# Fitting a nanobody to a charged and greasy site on a DUF982 protein

How do you grip a surface that is part oil and part charge? This site on the DUF982 domain-containing protein from Aquibium oceanicum sets a patch of valine, alanine, proline and leucine beside helices carrying arginine and lysine. A binder has to cover the nonpolar patch without stranding the neighboring charges away from water.

The target sequence: MERGWFDFPVVIAVEGVGIRSVRSAREAAIILRSQWPAERGRRHEIAMKACQNVIEGHVAPVLCRRAFEAAAREAGILKE

The starting nanobody: QVQLQESGGGLVQAGGSLRLSCTTSGRTDSIGVLSWFRQAPGEEREFVGAINKRFGRTYYADSVKGRFTISRDNAKNTFYLQMNSLKTEDTAVYYCAADLKDDDSVSPEDWYWGQGTQVTVSS

The two are predicted to dock like this:
Amino acid sequence: MERGWFDFPVVIAVEGVGIRSVRSAREAAIILRSQWPAERGRRHEIAMKACQNVIEGHVAPVLCRRAFEAAAREAGILKE
Amino acid sequence: QVQLQESGGGLVQAGGSLRLSCTTSGRTDSIGVLSWFRQAPGEEREFVGAINKRFGRTYYADSVKGRFTISRDNAKNTFYLQMNSLKTEDTAVYYCAADLKDDDSVSPEDWYWGQGTQVTVSS
Repeated sequence: MERGWFDFPVVIAVEGVGIRSVRSAREAAIILRSQWPAERGRRHEIAMKACQNVIEGHVAPVLCRRAFEAAAREAGILKE
Repeated sequence: QVQLQESGGGLVQAGGSLRLSCTTSGRTDSIGVLSWFRQAPGEEREFVGAINKRFGRTYYADSVKGRFTISRDNAKNTFYLQMNSLKTEDTAVYYCAADLKDDDSVSPEDWYWGQGTQVTVSS
């Protein structure tokens, strides 16, 4: 299984780390699981599922990127 | 709502080629990603490949890379799966499926599906 590479990165602010360019579903899944703000909305759960589907080879990576970007926007950490 | 219909399936000898079509209708401007799946008897449905409708970027499962090509004709609302160098293990019912660019429709169970077309590859 490949890493689920995105067409272009999603740029986010990670507390304690700074600005990070997220380039794959595997990277996104790690951030969603262990580096996400404590308050988690509905789009965090949707993004977790989408990234898992990409990692398991069930869907194309662009679906995880779309969901991850929406979750980052919901959480107020997306750098546009 | 989007309706999808596959066509072009049939019987072909190993090493041969087939082109499948997925004709879409309804809210076709809302389609984000068009995906191809296949299912052989007694097996779970398997991802084959996908195309981003707007930008044309394609994605393929490792088992079909280099042999299968996805393309689109937006004027005809039709997507294609060109299958070359076919093997007996490619025998399956092939489905196309589309999401509607919705943050919540990222899983295949929430998408719109065609009825499927049979591809049989004989030795």

All structures and outcomes here are computed from predictions of the binding interface, not measured. Residues are numbered sequentially along each chain, not by an antibody scheme.

At the start, the nanobody's Val33, Phe47, Tyr59, Pro108 and Trp111 cover the target's stretch from His58 to Leu63. Acidic residues in its third binding loop, CDR3, pair with target Arg42, Arg43, Lys49 and Arg66, while CDR2 reaches target Asp7. Every swap is made in the nanobody, and each mutant is built on and compared with the current lead, the best design so far.

## Tyr59 to Ala and Lys101 to Glu

What happens when a ring is removed and a charge reversed? Tyr59 in CDR2 hydrogen-bonds to target Asp7 and lies against Ala60, Pro61 and Val62, while Lys101 in CDR3 grazes target Arg66.

Predicted affinity falls, and the mutant has no dependable pose from which to read contacts. Losing the ring's broad surface is a plausible cause, but this pairing cannot separate the swaps.

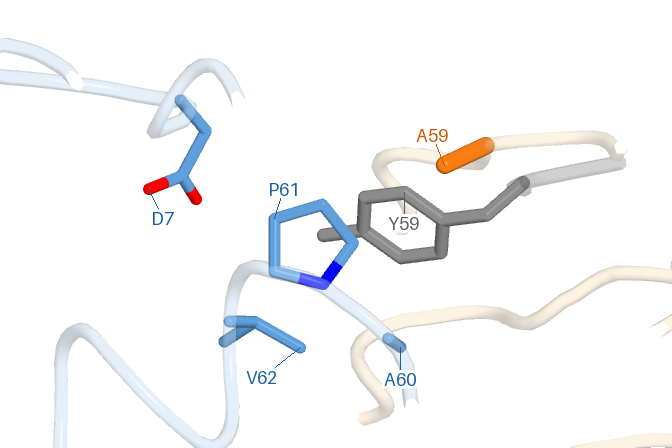
Tyr59 to Ala, with the old side chain in gray, the new one in orange, and target Asp7, Ala60, Pro61 and Val62 in blue. Only one of the repeated predictions is pictured each time, with dashes for its possible hydrogen bonds; the discussion ignores those that don't recur across predictions.

## Asp104 to Ile

How does a greasy side chain compare with an acid? Asp104 in CDR3 forms a salt bridge with target Arg42.

The isoleucine mutant is expected to be a weaker binder, and its placement is uncertain. Isoleucine cannot pair with arginine, so the missing charge is the likely cost.

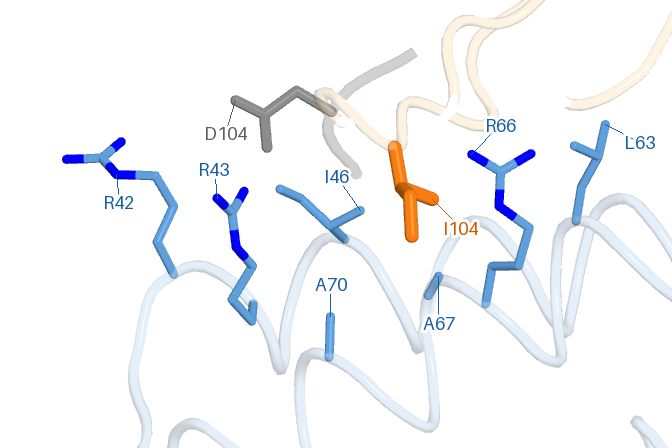
Asp104 to Ile among target residues including Arg42, Arg43, Ile46 and Arg66.

## Asn52 to Gly

What does removing a side chain in CDR2 do? Asn52 makes only glancing contact with target Val62.

Predicted affinity is about the same, and the swap is not kept. Gly52 has no steady partner, though binder Val106 gains contact with target Ile46 and binder Ser107 hydrogen-bonds to target Lys49. The asparagine seems to contribute little.

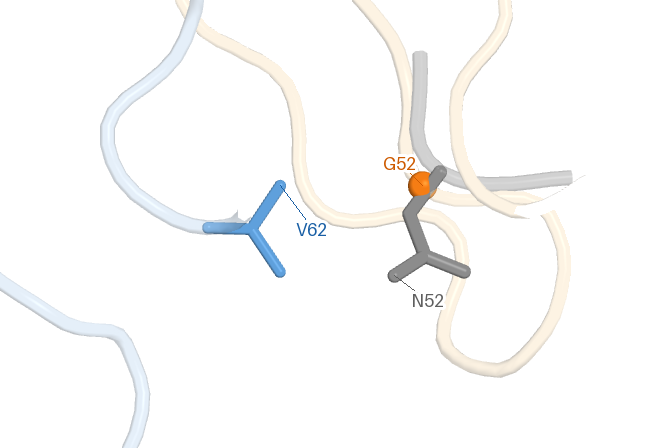
Asn52 to Gly beside target Val62.

## Ser105 to Gly

And what about glycine in CDR3? Ser105 only brushes target Arg66.

This mutant is less likely to bind, by the model, and finds no clear pose. So faint a contact does not explain the result. Glycine's flexibility may loosen the loop that positions its neighbors.

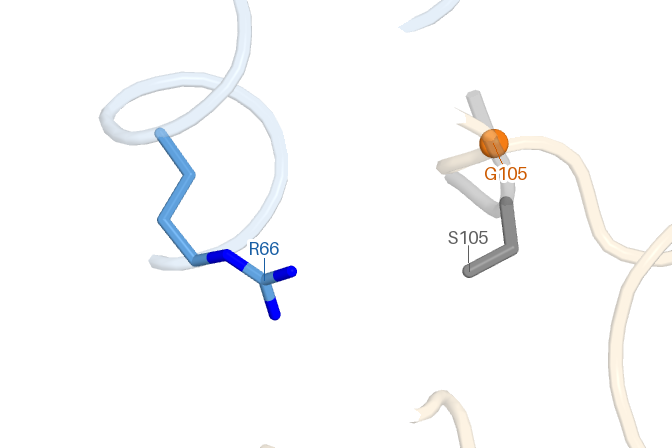
Ser105 to Gly beside target Arg66.

## Asp99 to Trp

How does a large aromatic fare opposite an arginine? Asp99 in CDR3 makes a salt bridge with target Arg66.

Predicted affinity drops, with no reliable bound arrangement. Tryptophan can stack against arginine, but here that apparently does not replace a compact, well-placed negative charge.

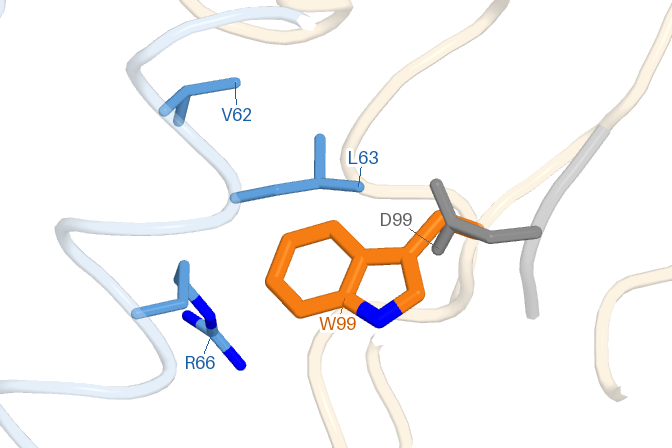
Asp99 to Trp with target Val62, Leu63 and Arg66.

## Asp104 to Ser

What if the CDR3 residue paired with target Arg42 stays small and polar but becomes neutral?

The serine mutant is expected to bind more weakly, and its contacts are unresolved. A hydroxyl can form hydrogen bonds but no salt bridge, which suggests that polarity alone is not enough.

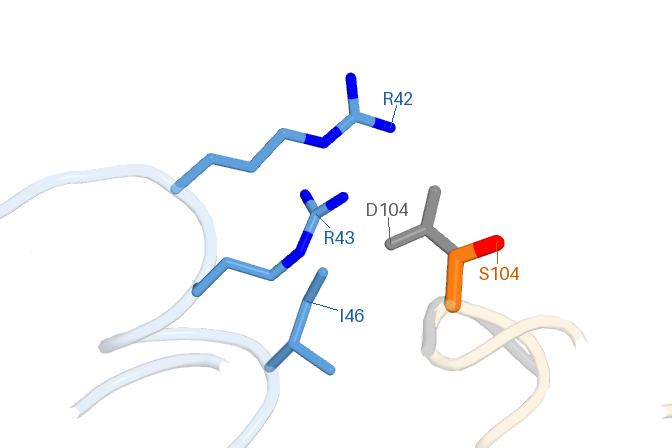
Asp104 to Ser with target Arg42, Arg43 and Ile46.

## Asp104 to Gly

What if the same partner of target Arg42 has no side chain at all?

By the model, binding is less likely, and no convincing pose emerges. Greasy, polar and minimal replacements have now all fallen short, pointing to the carboxylate they all lack.

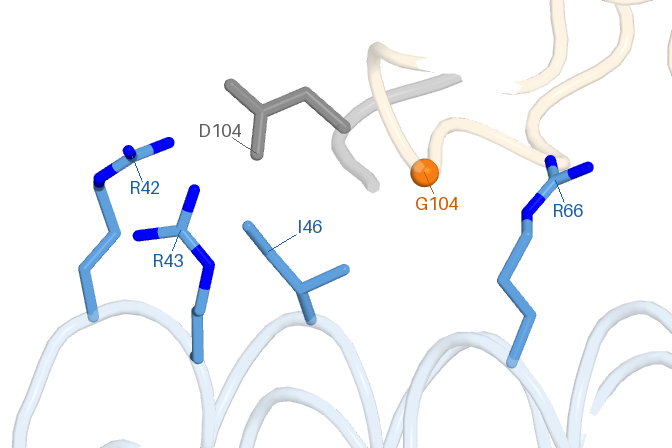
Asp104 to Gly, laid onto the earlier design's pose, with target Arg42, Arg43, Ile46 and Arg66.

## Asp29 to Phe and Tyr59 to Trp

What does more aromatic surface do? Asp29 in CDR1 has no steady target contact. Tyr59 in CDR2 covers target Ala60, Pro61 and Val62 and hydrogen-bonds to Asp7.

This mutant is expected to be a stronger binder and replaces the starting design as the current lead. Trp59 covers the same patch without the hydrogen bond, and Phe29 makes no lasting contact. The larger ring may suit this nonpolar surface better, though neither swap can be credited alone.

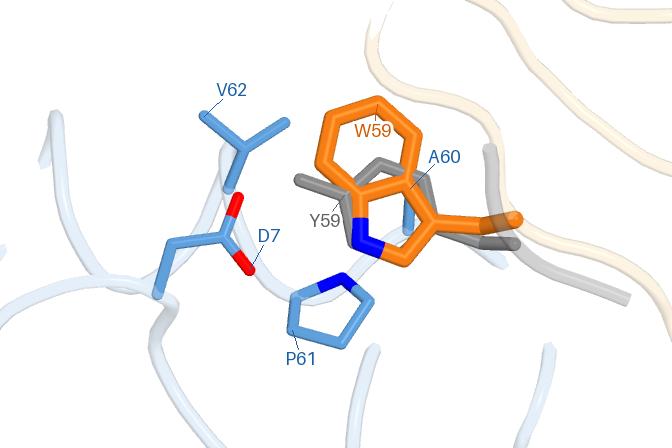
Tyr59 to Trp with target Asp7, Ala60, Pro61 and Val62.

## Trp59 to Met

How does a flexible nonpolar chain compare with a ring? The newly installed Trp59 rests on target Ala60, Pro61 and Val62.

Predicted affinity falls sharply, and the mutant cannot be placed with confidence. Since methionine is also hydrophobic, the patch probably favors a broad, rigid face over greasiness alone.

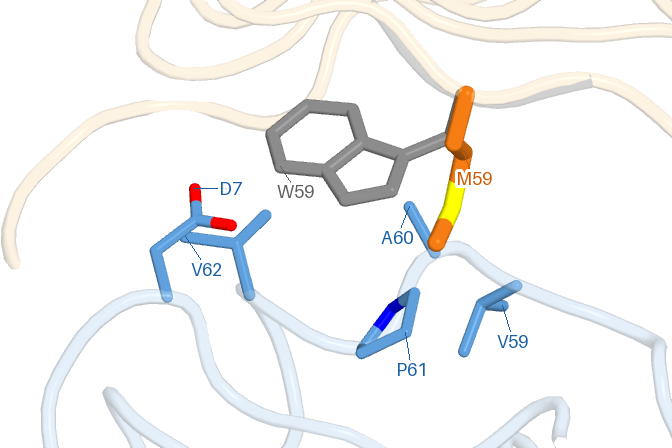
Trp59 to Met, laid onto the earlier design's pose, with target Asp7 and Val59 through Val62.

## Leu100 to Met

What comes of exchanging a branched side chain for an unbranched one? Leu100 in CDR3 just skims target Arg66.

The mutant is expected to be a much stronger binder and becomes the current lead. Yet Met100 has no steady target contact, and binder Val106 loses its contact with target Ala50. The contacts do not explain the gain, although a change in how the loop settles is one possibility.

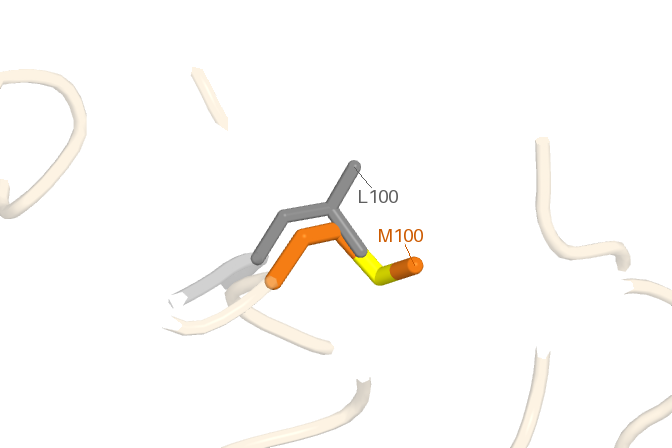
Leu100 to Met, with no target residue close enough to be drawn.

## Asp99 to Tyr and Ser107 to Ile

What if two small polar residues in CDR3 gain bulk? Asp99 pairs with target Arg66, and in the current lead Ser107 hydrogen-bonds to target Asn53.

The model rates this mutant far less likely to bind and gives it no trustworthy pose. Tyrosine lacks the charge and isoleucine the hydroxyl, so either loss, or both, could be responsible.

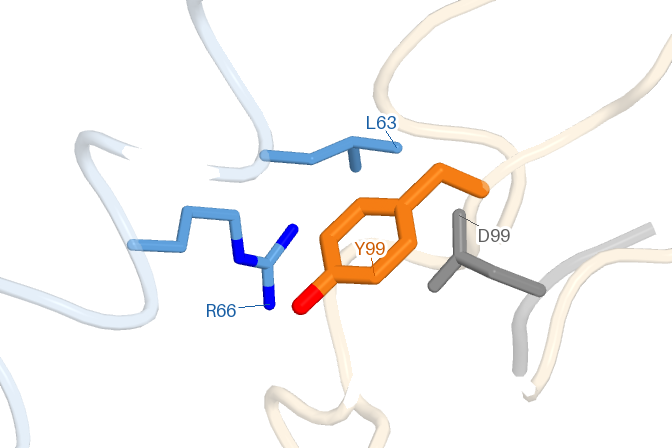
Asp99 to Tyr with target Leu63 and Arg66.

## Arg57 to Ser and Trp59 to Leu

How does CDR2 respond to smaller side chains? Arg57 forms a salt bridge with target Asp7, and binder Trp59 lies over target Ala60, Pro61 and Val62.

A much weaker binder is expected, with no settled position on the target. The swaps remove an ion pair and a ring together. The result fits a preference for a ring at 59 but leaves the share owed to Arg57 unknown.

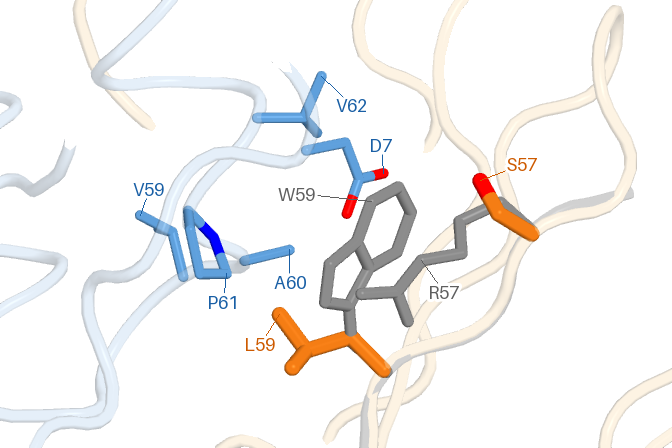
Arg57 to Ser and Trp59 to Leu, laid onto the earlier design's pose, with target Asp7 and Val59 through Val62.

## Asp99 to Glu and Trp111 to Met

What if an acid stays acidic and a nonpolar residue stays nonpolar? In CDR3, Asp99 pairs with target Arg66, while Trp111 presses against target Val59 and Leu63.

Predicted affinity drops steeply, leaving the new contacts uncertain. Glutamate's extra carbon may misplace the charge, or methionine may cover too little of the patch. The two effects cannot be told apart here.

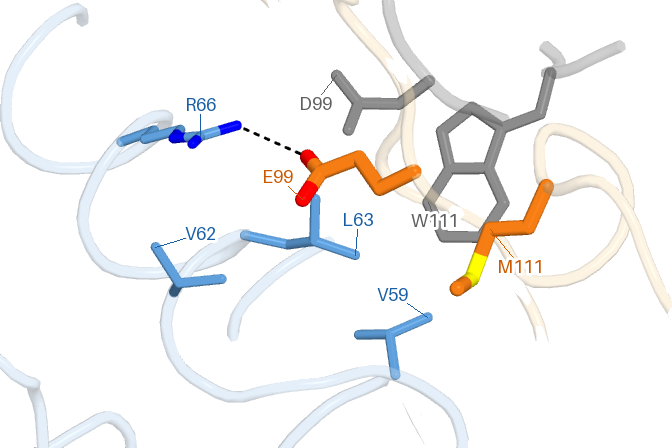
Asp99 to Glu and Trp111 to Met with target Val59, Val62, Leu63 and Arg66.

## Asp99 to Ser and Pro108 to Ala

What follows from shrinking two CDR3 residues? Asp99 is the partner of target Arg66, and binder Pro108 sits against target Val59.

This mutant is far less likely to bind, by the model, and lacks a well-defined pose. It gives up both a charge and proline's restraint on the backbone, and either could matter.

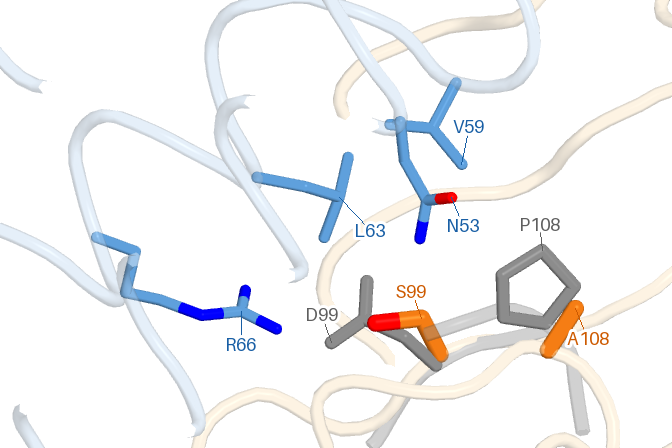
Asp99 to Ser and Pro108 to Ala, laid onto the earlier design's pose, with target Asn53, Val59, Leu63 and Arg66.

## Lys53 to Trp and Trp59 to Tyr

What if CDR2 carries its tryptophan elsewhere and position 59 returns to tyrosine? Lys53 has no regular target partner, whereas Trp59 covers target Ala60, Pro61 and Val62.

Predicted affinity falls a long way, and no reliable pose remains. Tyrosine did support a pose in the starting design, so the new bulk at 53 may share responsibility with the smaller ring.

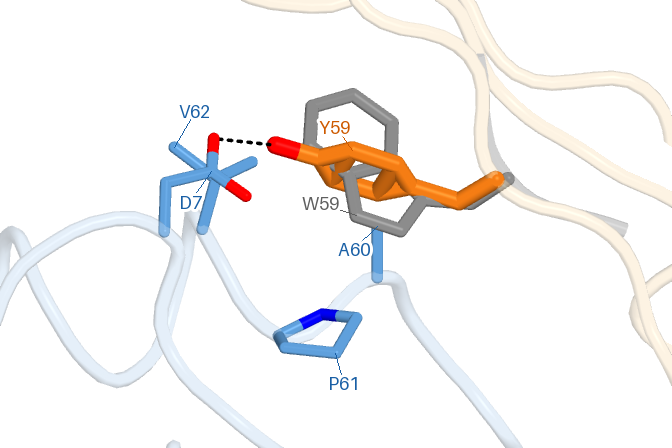
Trp59 to Tyr with target Asp7, Ala60, Pro61 and Val62.

## Lys101 to Glu

What does this CDR3 charge reversal do by itself? Lys101 lightly touches target Arg66.

Predicted affinity rises, and the mutant becomes the current lead. Glu101 still only grazes that arginine, so the likely benefit is longer-range: a negative charge replaces a positive one near a basic surface. In hindsight, Tyr59 to Ala looks like the problem in the first mutant, although the background has since changed.

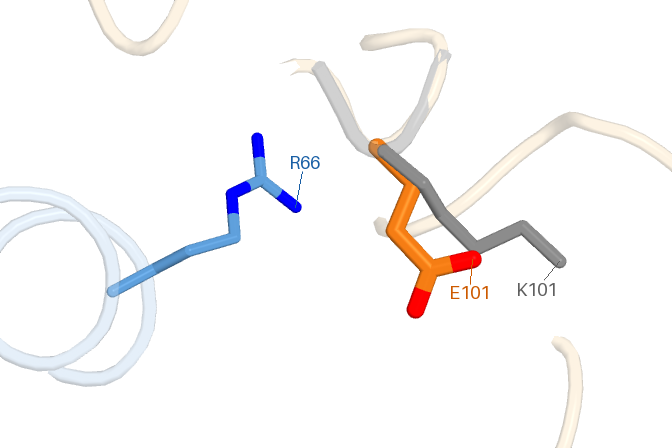
Lys101 to Glu beside target Arg66.

## Pro108 to Ala

How does the proline swap fare with binder Asp99 left in place? Pro108 in CDR3 nestles against target Val59.

The mutant is expected to be a much weaker binder, and its placement is unclear. This time the swap stands alone. Proline probably supplies both a snug nonpolar contact and a fixed bend in the loop.

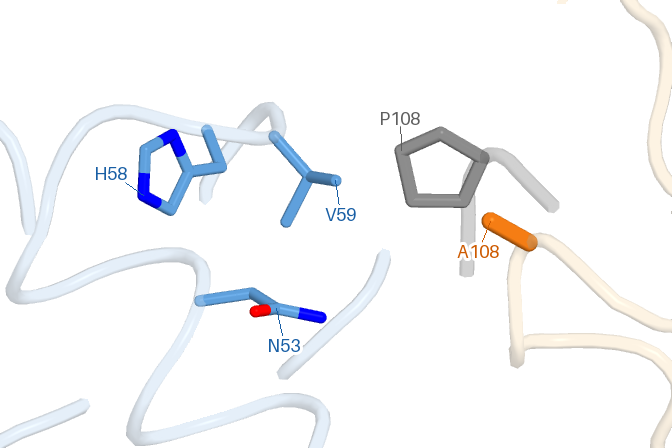
Pro108 to Ala with target Asn53, His58 and Val59.

## Asp99 to Asn and Val106 to Ser

What do neutral polar groups do at these CDR3 positions? Asp99 bridges to target Arg66, and binder Val106 now rests on target Leu63 and Ala67.

Binding becomes far less likely, by the model, with no firm pose to inspect. Asparagine keeps aspartate's shape without its charge, and serine brings a hydroxyl to a greasy spot. Either could account for the fall.

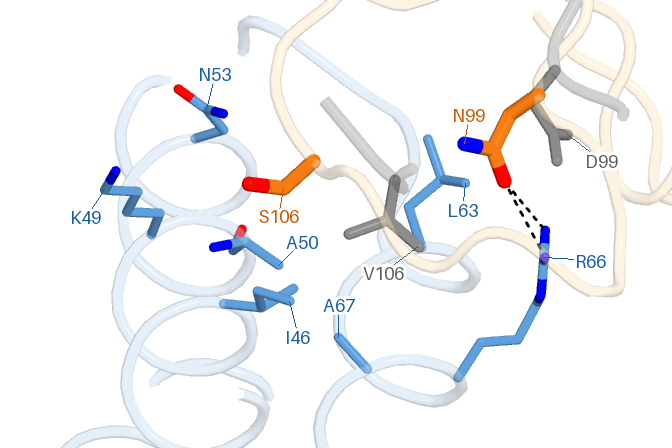
Asp99 to Asn and Val106 to Ser among target residues including Ala50, Leu63, Arg66 and Ala67.

## The design with Phe29, Trp59, Met100 and Glu101

The best design overall carries Asp29 to Phe, Tyr59 to Trp, Leu100 to Met and Lys101 to Glu. It is expected to be a much stronger binder than the start, and its interface is predicted with confidence.

Its sequence: QVQLQESGGGLVQAGGSLRLSCTTSGRTFSIGVLSWFRQAPGEEREFVGAINKRFGRTWYADSVKGRFTISRDNAKNTFYLQMNSLKTEDTAVYYCAADMEDDDSVSPEDWYWGQGTQVTVSS

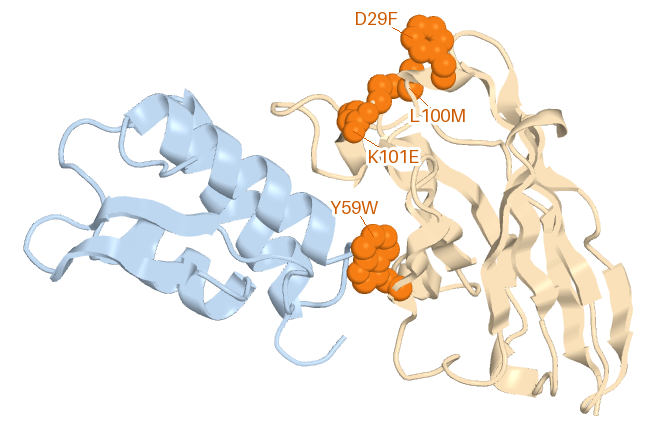
The whole final complex, with the target in pale blue, the binder in pale orange, and side chains that differ from the start as orange spheres.

## What this target wants from a binder

Over the target's nonpolar patch, the predictions favor broad or rigid side chains. Binder Trp59 covers target Ala60, Pro61 and Val62, and binder Pro108 meets target Val59. Single swaps support both choices. The binder's Val33, Phe47, Val106 and Trp111 complete the cover, though none was changed alone.

Opposite the basic helices, the predictions favor an acidic CDR3. In the final design, binder Asp99 pairs with target Arg66, binder Asp104 with target Arg42 and Arg43, and binder Glu109 with target Lys49. Around them, binder Arg57 pairs with target Asp7, and binder Ser107 hydrogen-bonds to target Asn53. Residues with little direct contact count too, since the model prefers methionine to leucine at binder position 100 and glutamate to lysine at 101.

The predictions argue against replacing the binder's aspartates at 99 and 104, giving up the ring at 59, or loosening CDR3 with glycine at 105 or alanine at 108. They favor a binder that lays rings across the greasy patch and holds its acids steadily against the positive charges beside it.